The target is the ribonuclease VapC from Deinococcus: MIRLLLDTDTISLAVRGEGAVRRHLAATPLTELAVSSVTLMELEFGLSLKPARRAAVEAALSLWLPQVTVLDYGPQDALITAHIRVALRQQGQPTQPYDLLNAGMALARGLMLVTHNTREYERVDGLRLADWMGDTI

The starting design is a 70-residue minibinder: MSEEASKYIKILTYILKNMPPKDKKSFIKAIKKALEPIENDDSPSPEIKKLIKEIKNVLDFYEIIIIRRQ

Backbone model:
């Protein structure tokens, strides 16, 4: 059963070998992991902007992502994303809409969002977060 | 990552993609084992040692993501 939604930065940190991310990845069954189609878009965009850094990330995508569940961003995710966006705006804390797409999916589907940018997402009520840079399991 | 390391990583990745899943982990381990003597030798230039380190870092990641065995 899918439990965790990995964001773009977590994947990049895993490829680079930063912090405890690889240890967490090694300890987590593939059947519990997902990435969103939004994260795929972000990874491809980043590769296109910085071609000199492409090889390791592109290689990781070609070998690893075919084994990982990819969740399509759908209507229910969009509805929850809109509610989050309104709530943050009403609190005087608007956030870039693209940053909220994964938060909306995680909340709509009852998944834990794995991210190093926990300060960005801690303002989203009900969203469960994990930061794999640290050793806490 | 150096441009030279990127070329070797692309080749290794292509080989792994076209290899049966059951053989991928042993292949990665064999490459890492072949690189070990070069890392432990004082003779190789700093450029070669840096290249080997970069390749091994990516191979370490690949070993983690190719964890399934029959």
């Amino acid at each position: 059963m899918i439990r965790l939604l990995l964001d773009t930065d977590t994947i990049s940190l895993a490829v680079r070998g930063e912090g405890a991310v690889r240890r967490h990845l090694a300890a987590t069954p593939l059947t519990e992991l997902a990435v969103s189609s939004v994260t795929l878009m972000e990874l491809e965009f980043g590769l296109s902007l910085k071609p000199a850094r492409r090889a390791a990330v592109e290689a990781a995508l070609s070998l690893w992502l075919p084994q990982v569940t990819v969740l399509d961003y759908g209507p229910q995710d969009a509805l929850i994303t809109a509610h989050i966006r309104v709530a943050l705006r009403q609190q005087g804390q608007p956030t870039q809409p693209y940053d909220l797409l994964n938060a909306g999916m995680a909340l709509a589907r009852g998944l834990m969002l794995v991210t190093h940018n926990t300060r960005e997402y801690e303002r989203v009520d009900g969203l469960r977060l994990a930061d794999w840079m640290g050793d806490t399991i | 990552m150096s441009e030279e390391a990127s070329k070797y990583i692309k080749i290794l990745t292509y080989i792994l993609k076209n290899m049966p899943p059951k053989d991928k982990k042993s292949f990665i381990k064999a490459i890492k084992k072949a690189l070990e003597p070069i890392e432990n030798d004082d003779s190789p230039s700093p450029e070669i040692k840096k290249l080997i380190k970069e390749i091994k870092n990516v191979l370490d990641f690949y070993e983690i993501i190719i964890i399934r065995r029959q």

The site is a mostly helical, largely nonpolar surface. At the start, the binder's first helix lies against target A55, A59, S62 and L63. Its third helix reaches target A14, V15, R22, L25, A26, A60, W64 and Q67. All structures and binding outcomes here come from a prediction model, not from measurement.

Each step swaps binder residues in the current lead, which at first is the starting design.

## Step 1

What do L16->V and R68->Y do?

Prediction: binding is reduced. Binder L16 rests on target L63, while R68 has no stable partner. The shorter valine may lose that reach, but the variant has no reliable placement on the target, so neither swap can be singled out.

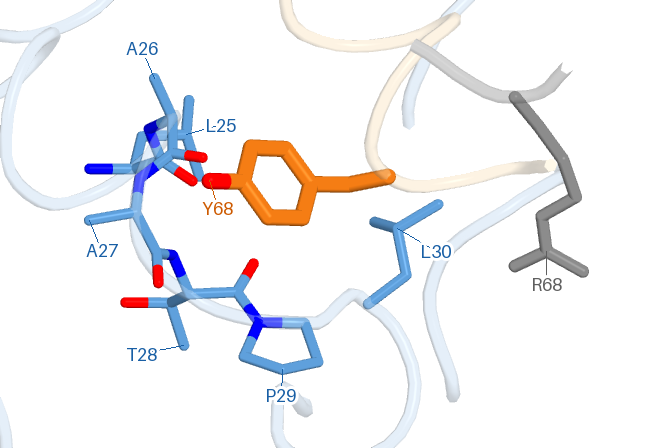
R68->Y near target L25, A26 and L30, with old side chains gray, new ones orange and target residues blue. Throughout, dashed lines are the polar contacts of just the one model drawn; the text counts only contacts that most of the models share.

## Step 2

How do I9->D and K10->R fare?

Prediction: the pair is harmful. Binder I9 grazes target A55 and A59, and K10 leans on A55. No convincing complex emerges, perhaps because aspartate puts a charge beside alanines that cannot compensate for it.

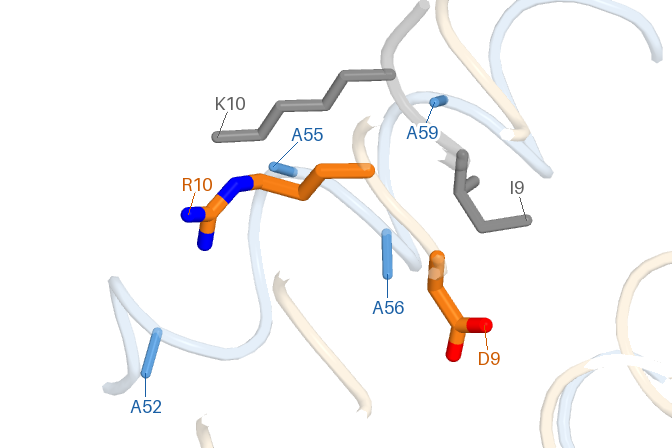
I9->D and K10->R beside target A55, A56 and A59.

## Step 3

What follows from E54->D and I64->M?

Prediction: binding is improved, and this becomes the lead. Binder D54 settles against target A56, where the longer glutamate had no steady contact. Flexible M64 keeps target R22 and A26 and trades L25 for R23. Elsewhere, binder F61 gains target W64 while binder L16 leaves target L63, so the benefit may reflect a wider adjustment.

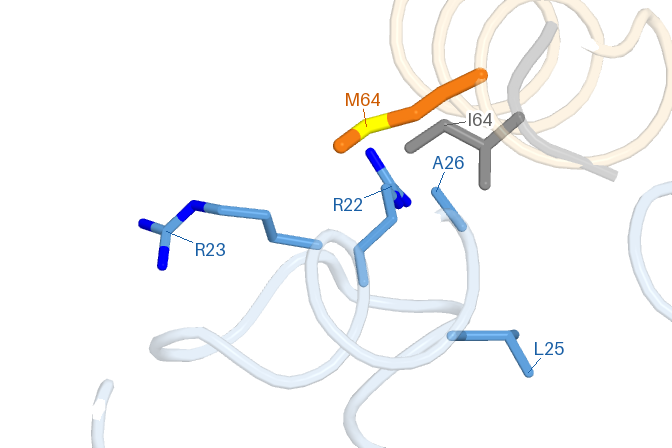
I64->M among target R22, R23, L25 and A26.

## Step 4

What about S2->K with F61->D?

Prediction: a far poorer binder, with no dependable pose. Binder S2 only skims target A52, but F61 nestles among target A14, V15, R22, A60 and W64. Replacing that ring with a small, charged group is the likelier cause.

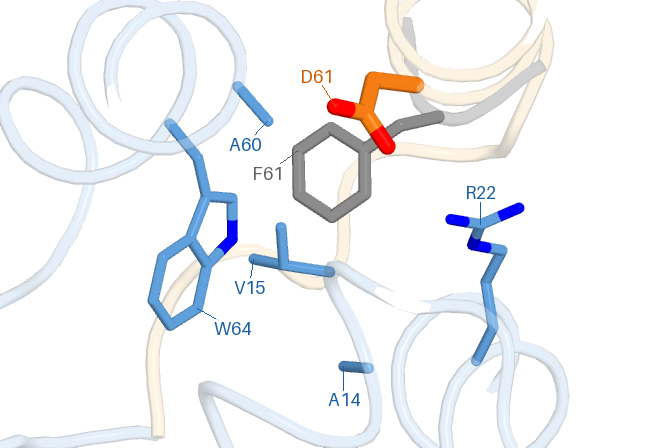
F61->D beside target A14, V15, R22, A60 and W64.

## Step 5

What happens with V58->I, I65->S, I66->V and R69->Q together?

Prediction: binding is greatly improved, and all four enter the lead. Binder R69 had no regular partner, whereas Q69 hydrogen-bonds to the backbone of target L25, A26, T28 and L30. An amide suits exposed backbone because it can both donate and accept hydrogen bonds.

Binder S65 touches the target only lightly where isoleucine pressed on it, possibly letting Q69 approach. Binder I58 exchanges target A59 for A60, and V66 keeps target W64 while exchanging L63 for Q67. The credit belongs to the set.

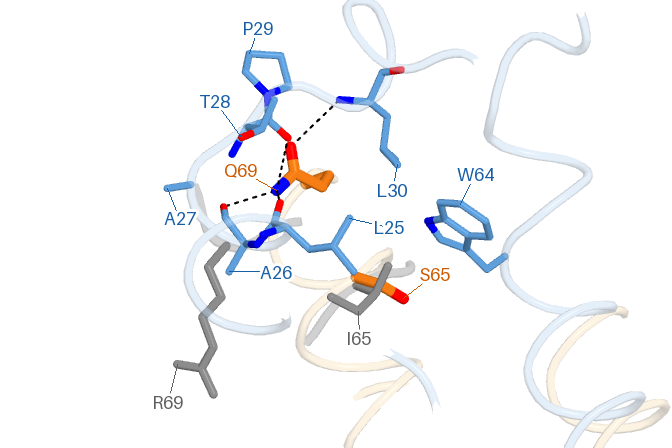
R69->Q and I65->S near target L25, A26, T28, L30 and W64.

## Step 6

How does the design respond to S6->V and T13->V?

Prediction: the pair is helpful and is carried forward. Binder V6 sits against target A55, which serine only brushed, and V13 adds target A59 to its contact with L63. Trading hydroxyls for nonpolar groups plausibly suits this greasy face, although binder K17 loses a hydrogen bond to target S62.

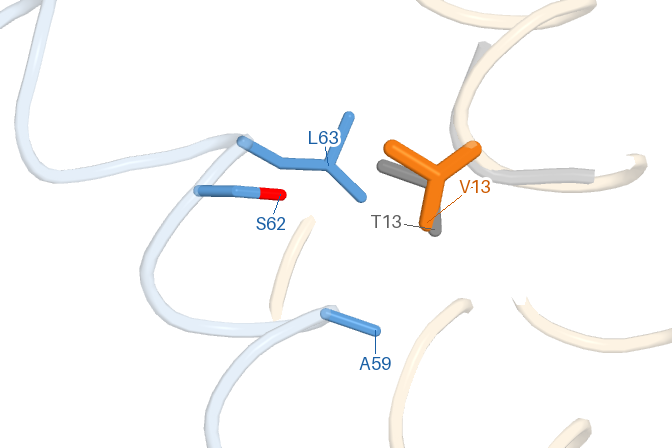
T13->V beside target A59, S62 and L63.

## Step 7

What is the effect of N57->Y and Y62->I?

Prediction: binding is sharply reduced, and placement becomes uncertain. In the lead, binder N57 hydrogen-bonds to target R22 and the V15 backbone, while Y62 covers target L63. Tyrosine may be too bulky for the first role, and isoleucine may fit the second poorly.

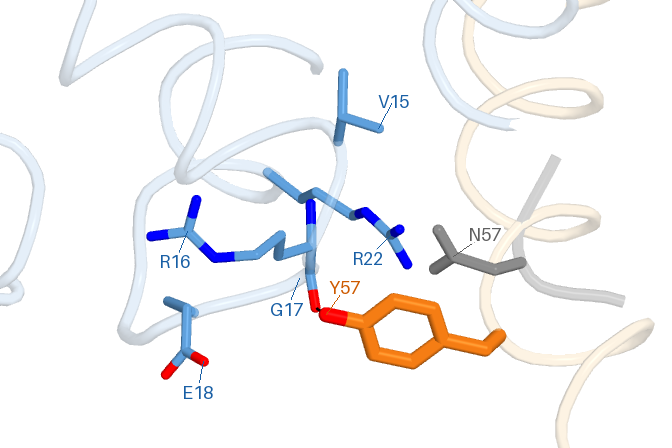
N57->Y near target V15, R16 and R22.

## Step 8

Where do M64->K and R68->S take the design?

Prediction: they are very harmful, leaving no trustworthy pose. Binder M64 lies along target R22 and R23, whereas R68 just grazes target A26. Lysine brings a positive charge to those arginines, so repulsion is a reasonable explanation.

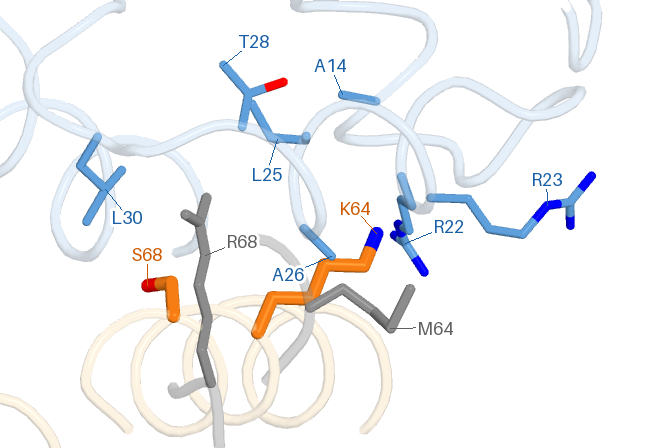
M64->K and R68->S near target R22, R23 and A26.

## Step 9

What if R68->S comes with E63->Y instead?

Prediction: a better binder, which takes over as the lead. Binder position 63 has no lasting target contact before or after, and S68 skims target A26 as arginine did. The contacts do not explain the gain, but tolerance of serine here points to M64->K as the trouble in step 8.

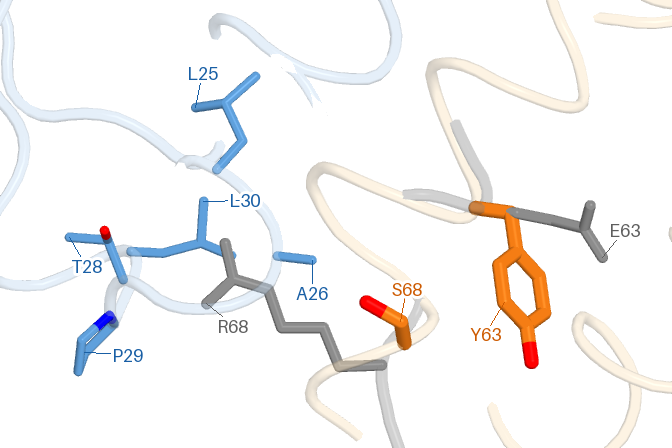
R68->S and E63->Y, with target L25, A26 and L30.

## Step 10

What comes of I9->L and L16->I?

Prediction: binding is essentially unchanged, so the lead stays. Binder L9 adds target A55 to its contact with A56, and I16 meets target L63 as leucine did. Both swaps preserve size and nonpolar character, which may be enough here.

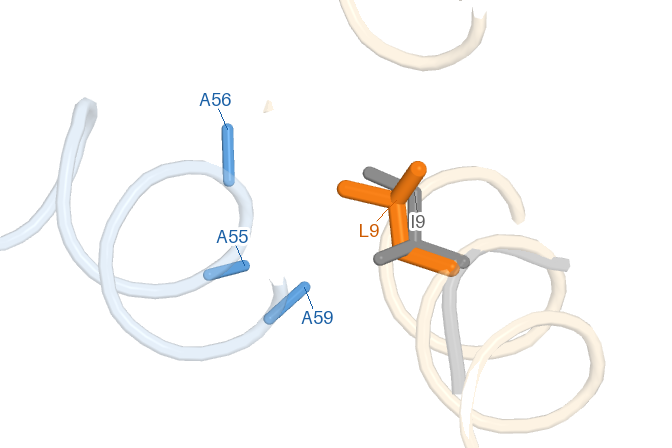
I9->L beside target A55, A56 and A59.

## Step 11

And I9->L combined with K29->Q, I31->R and S65->T?

Prediction: a much poorer binder that finds no settled position. Leucine at binder position 9 was tolerated in step 10, so suspicion falls elsewhere. Threonine may crowd target L25 and W64, where binder S65 now sits. Binder K29 and I31 have no steady target contact, though a charge at 31 could disturb the binder's fold.

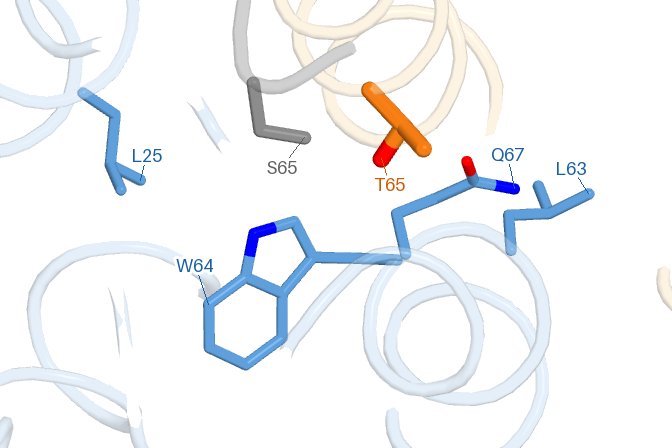
S65->T near target L25, L63 and W64.

## Step 12

How do Y62->E and M64->K play out?

Prediction: binding is greatly reduced, with no credible complex. Both swaps put charge where uncharged side chains met the target. Glutamate seems a poor cover for target L63, and lysine again risks repulsion from target R22 and R23.

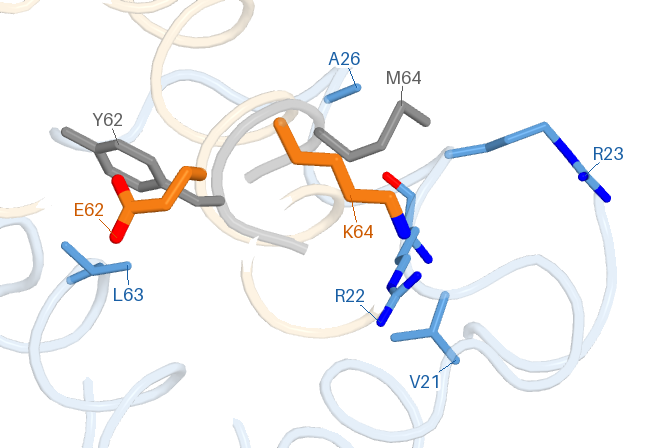
M64->K and Y62->E near target R22, R23 and L63.

## Step 13

What changes with I9->V and D60->A?

Prediction: the pair is strongly harmful, and the pose is unresolved. Binder I9 rests on target A56, and D60 lightly touches target R22. Valine shortens the reach and alanine removes a potentially attractive charge, but these modest contacts hardly explain so large a drop.

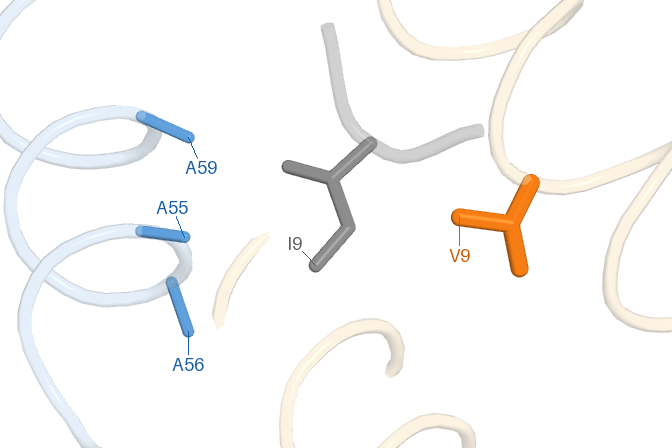
I9->V beside target A55, A56 and A59.

## Step 14

What results from D54->E and Q69->N?

Prediction: a far poorer binder, without a reliable fit. Binder Q69 bonds to the backbone of target L25, T28 and L30, and the shorter asparagine may fall short. Glutamate at binder position 54 might also give up the contact with target A56, as before step 3.

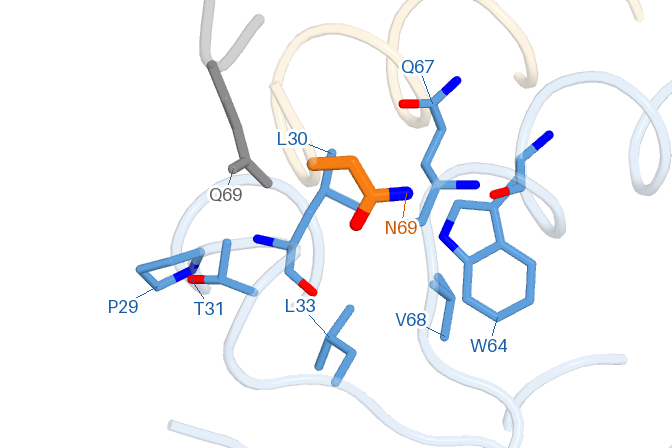
Q69->N near target P29, L30 and Q67.

## Step 15

How do Y62->M and S65->L compare with the lead?

Prediction: binding is steeply reduced, and no clear pose remains. Methionine removes the binder's flat ring from target L63, and leucine adds bulk against target L25 and W64. Early leads held isoleucine at 65, so any crowding probably depends on the surrounding swaps.

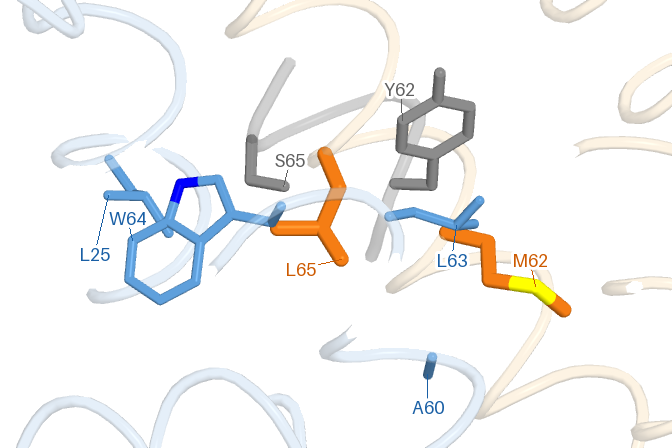
S65->L and Y62->M near target L25, L63 and W64.

## Step 16

What do M1->L and F61->W bring?

Prediction: they are very harmful. Binder position 1 only skims the target either way. Binder W61 keeps target A14 and W64 but trades V15 and A60 for R22 and L25. Binder I9, M64 and S65 lose contact with target A56, R23 and L25, respectively, suggesting that the larger ring displaces the binder.

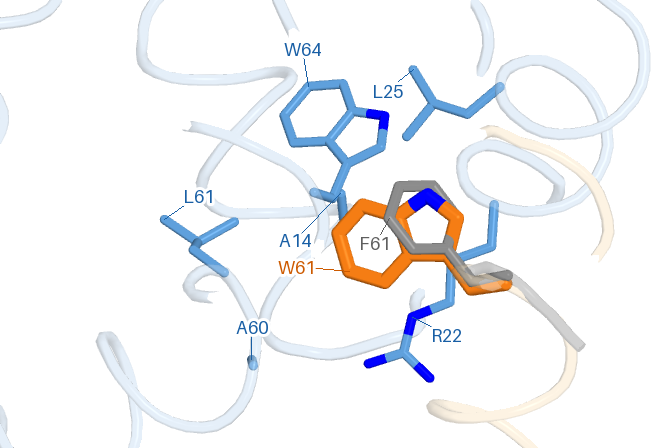
F61->W among target A14, R22, L25, A60 and W64.

## Step 17

What about K17->H and N57->D?

Prediction: a poorer binder. Binder D57 and D60 form salt bridges with target R22, but position 57 loses its hydrogen bond to the target V15 backbone. Binder H17 keeps target L63 while giving up lysine's packing and backbone bond at target S62. The new charge pairs apparently cannot offset these losses.

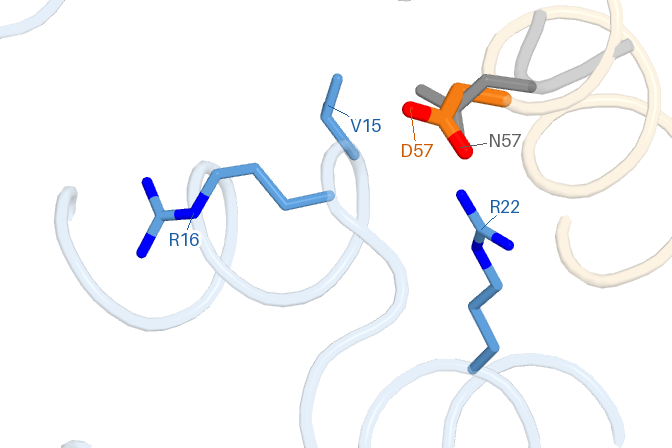
N57->D beside target V15, R16 and R22.

## Step 18

How does the design fare with D60->N and F61->A?

Prediction: binding is severely reduced, with no convincing placement. Alanine probably leaves empty the space binder F61 fills among target A14, V15, A60 and W64. Asparagine also removes a negative charge near target R22, which may contribute.

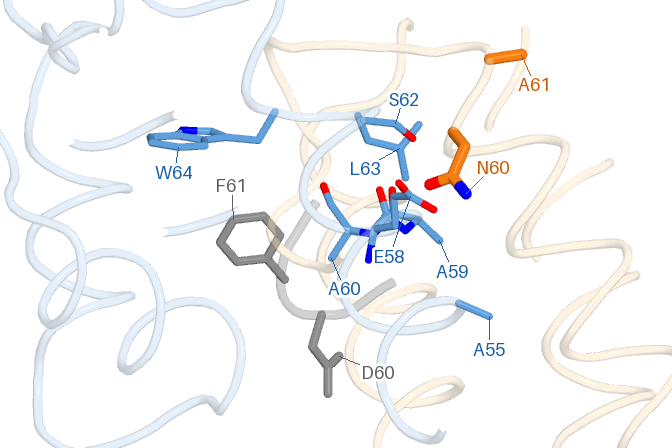
F61->A and D60->N, with target A59, A60, L63 and W64.

## What this target wants

The best design is the lead from step 9, which combines the swaps of steps 3, 5, 6 and 9. It has a confidently modelled interface and is a far better predicted binder than the start.

Its sequence is: MSEEAVKYIKILVYILKNMPPKDKKSFIKAIKKALEPIENDDSPSPEIKKLIKDIKNILDFYYMSVISQQ

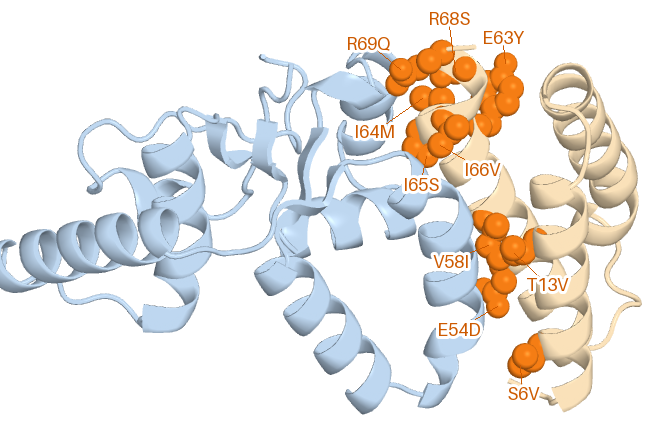
The final complex, with the target pale blue, the binder pale orange and side chains changed from the start as orange spheres.

Since swaps came in groups, preferences at single positions are inferences. On the binder's first helix, the predictions favor nonpolar side chains against target A55, A56, A59 and L63: valine at 6 and 13, and isoleucine or leucine at 9 and 16. Binder K17 adds a backbone bond at target S62.

On the third helix, they favor phenylalanine at 61 among target A14, V15, A60 and W64, tyrosine at 62 over target L63, and uncharged methionine at 64 along target R22 and R23. Binder D54, I58, V66 and a small S65 complete the packing. Amides of suitable length reach the target backbone, with binder N57 at V15 and binder Q69 at L25, T28 and L30.

The predictions argue against charge on the nonpolar patches, lysine beside the target's arginines, a smaller or larger residue at binder position 61, added bulk at 65, and trading backbone hydrogen bonds for salt bridges.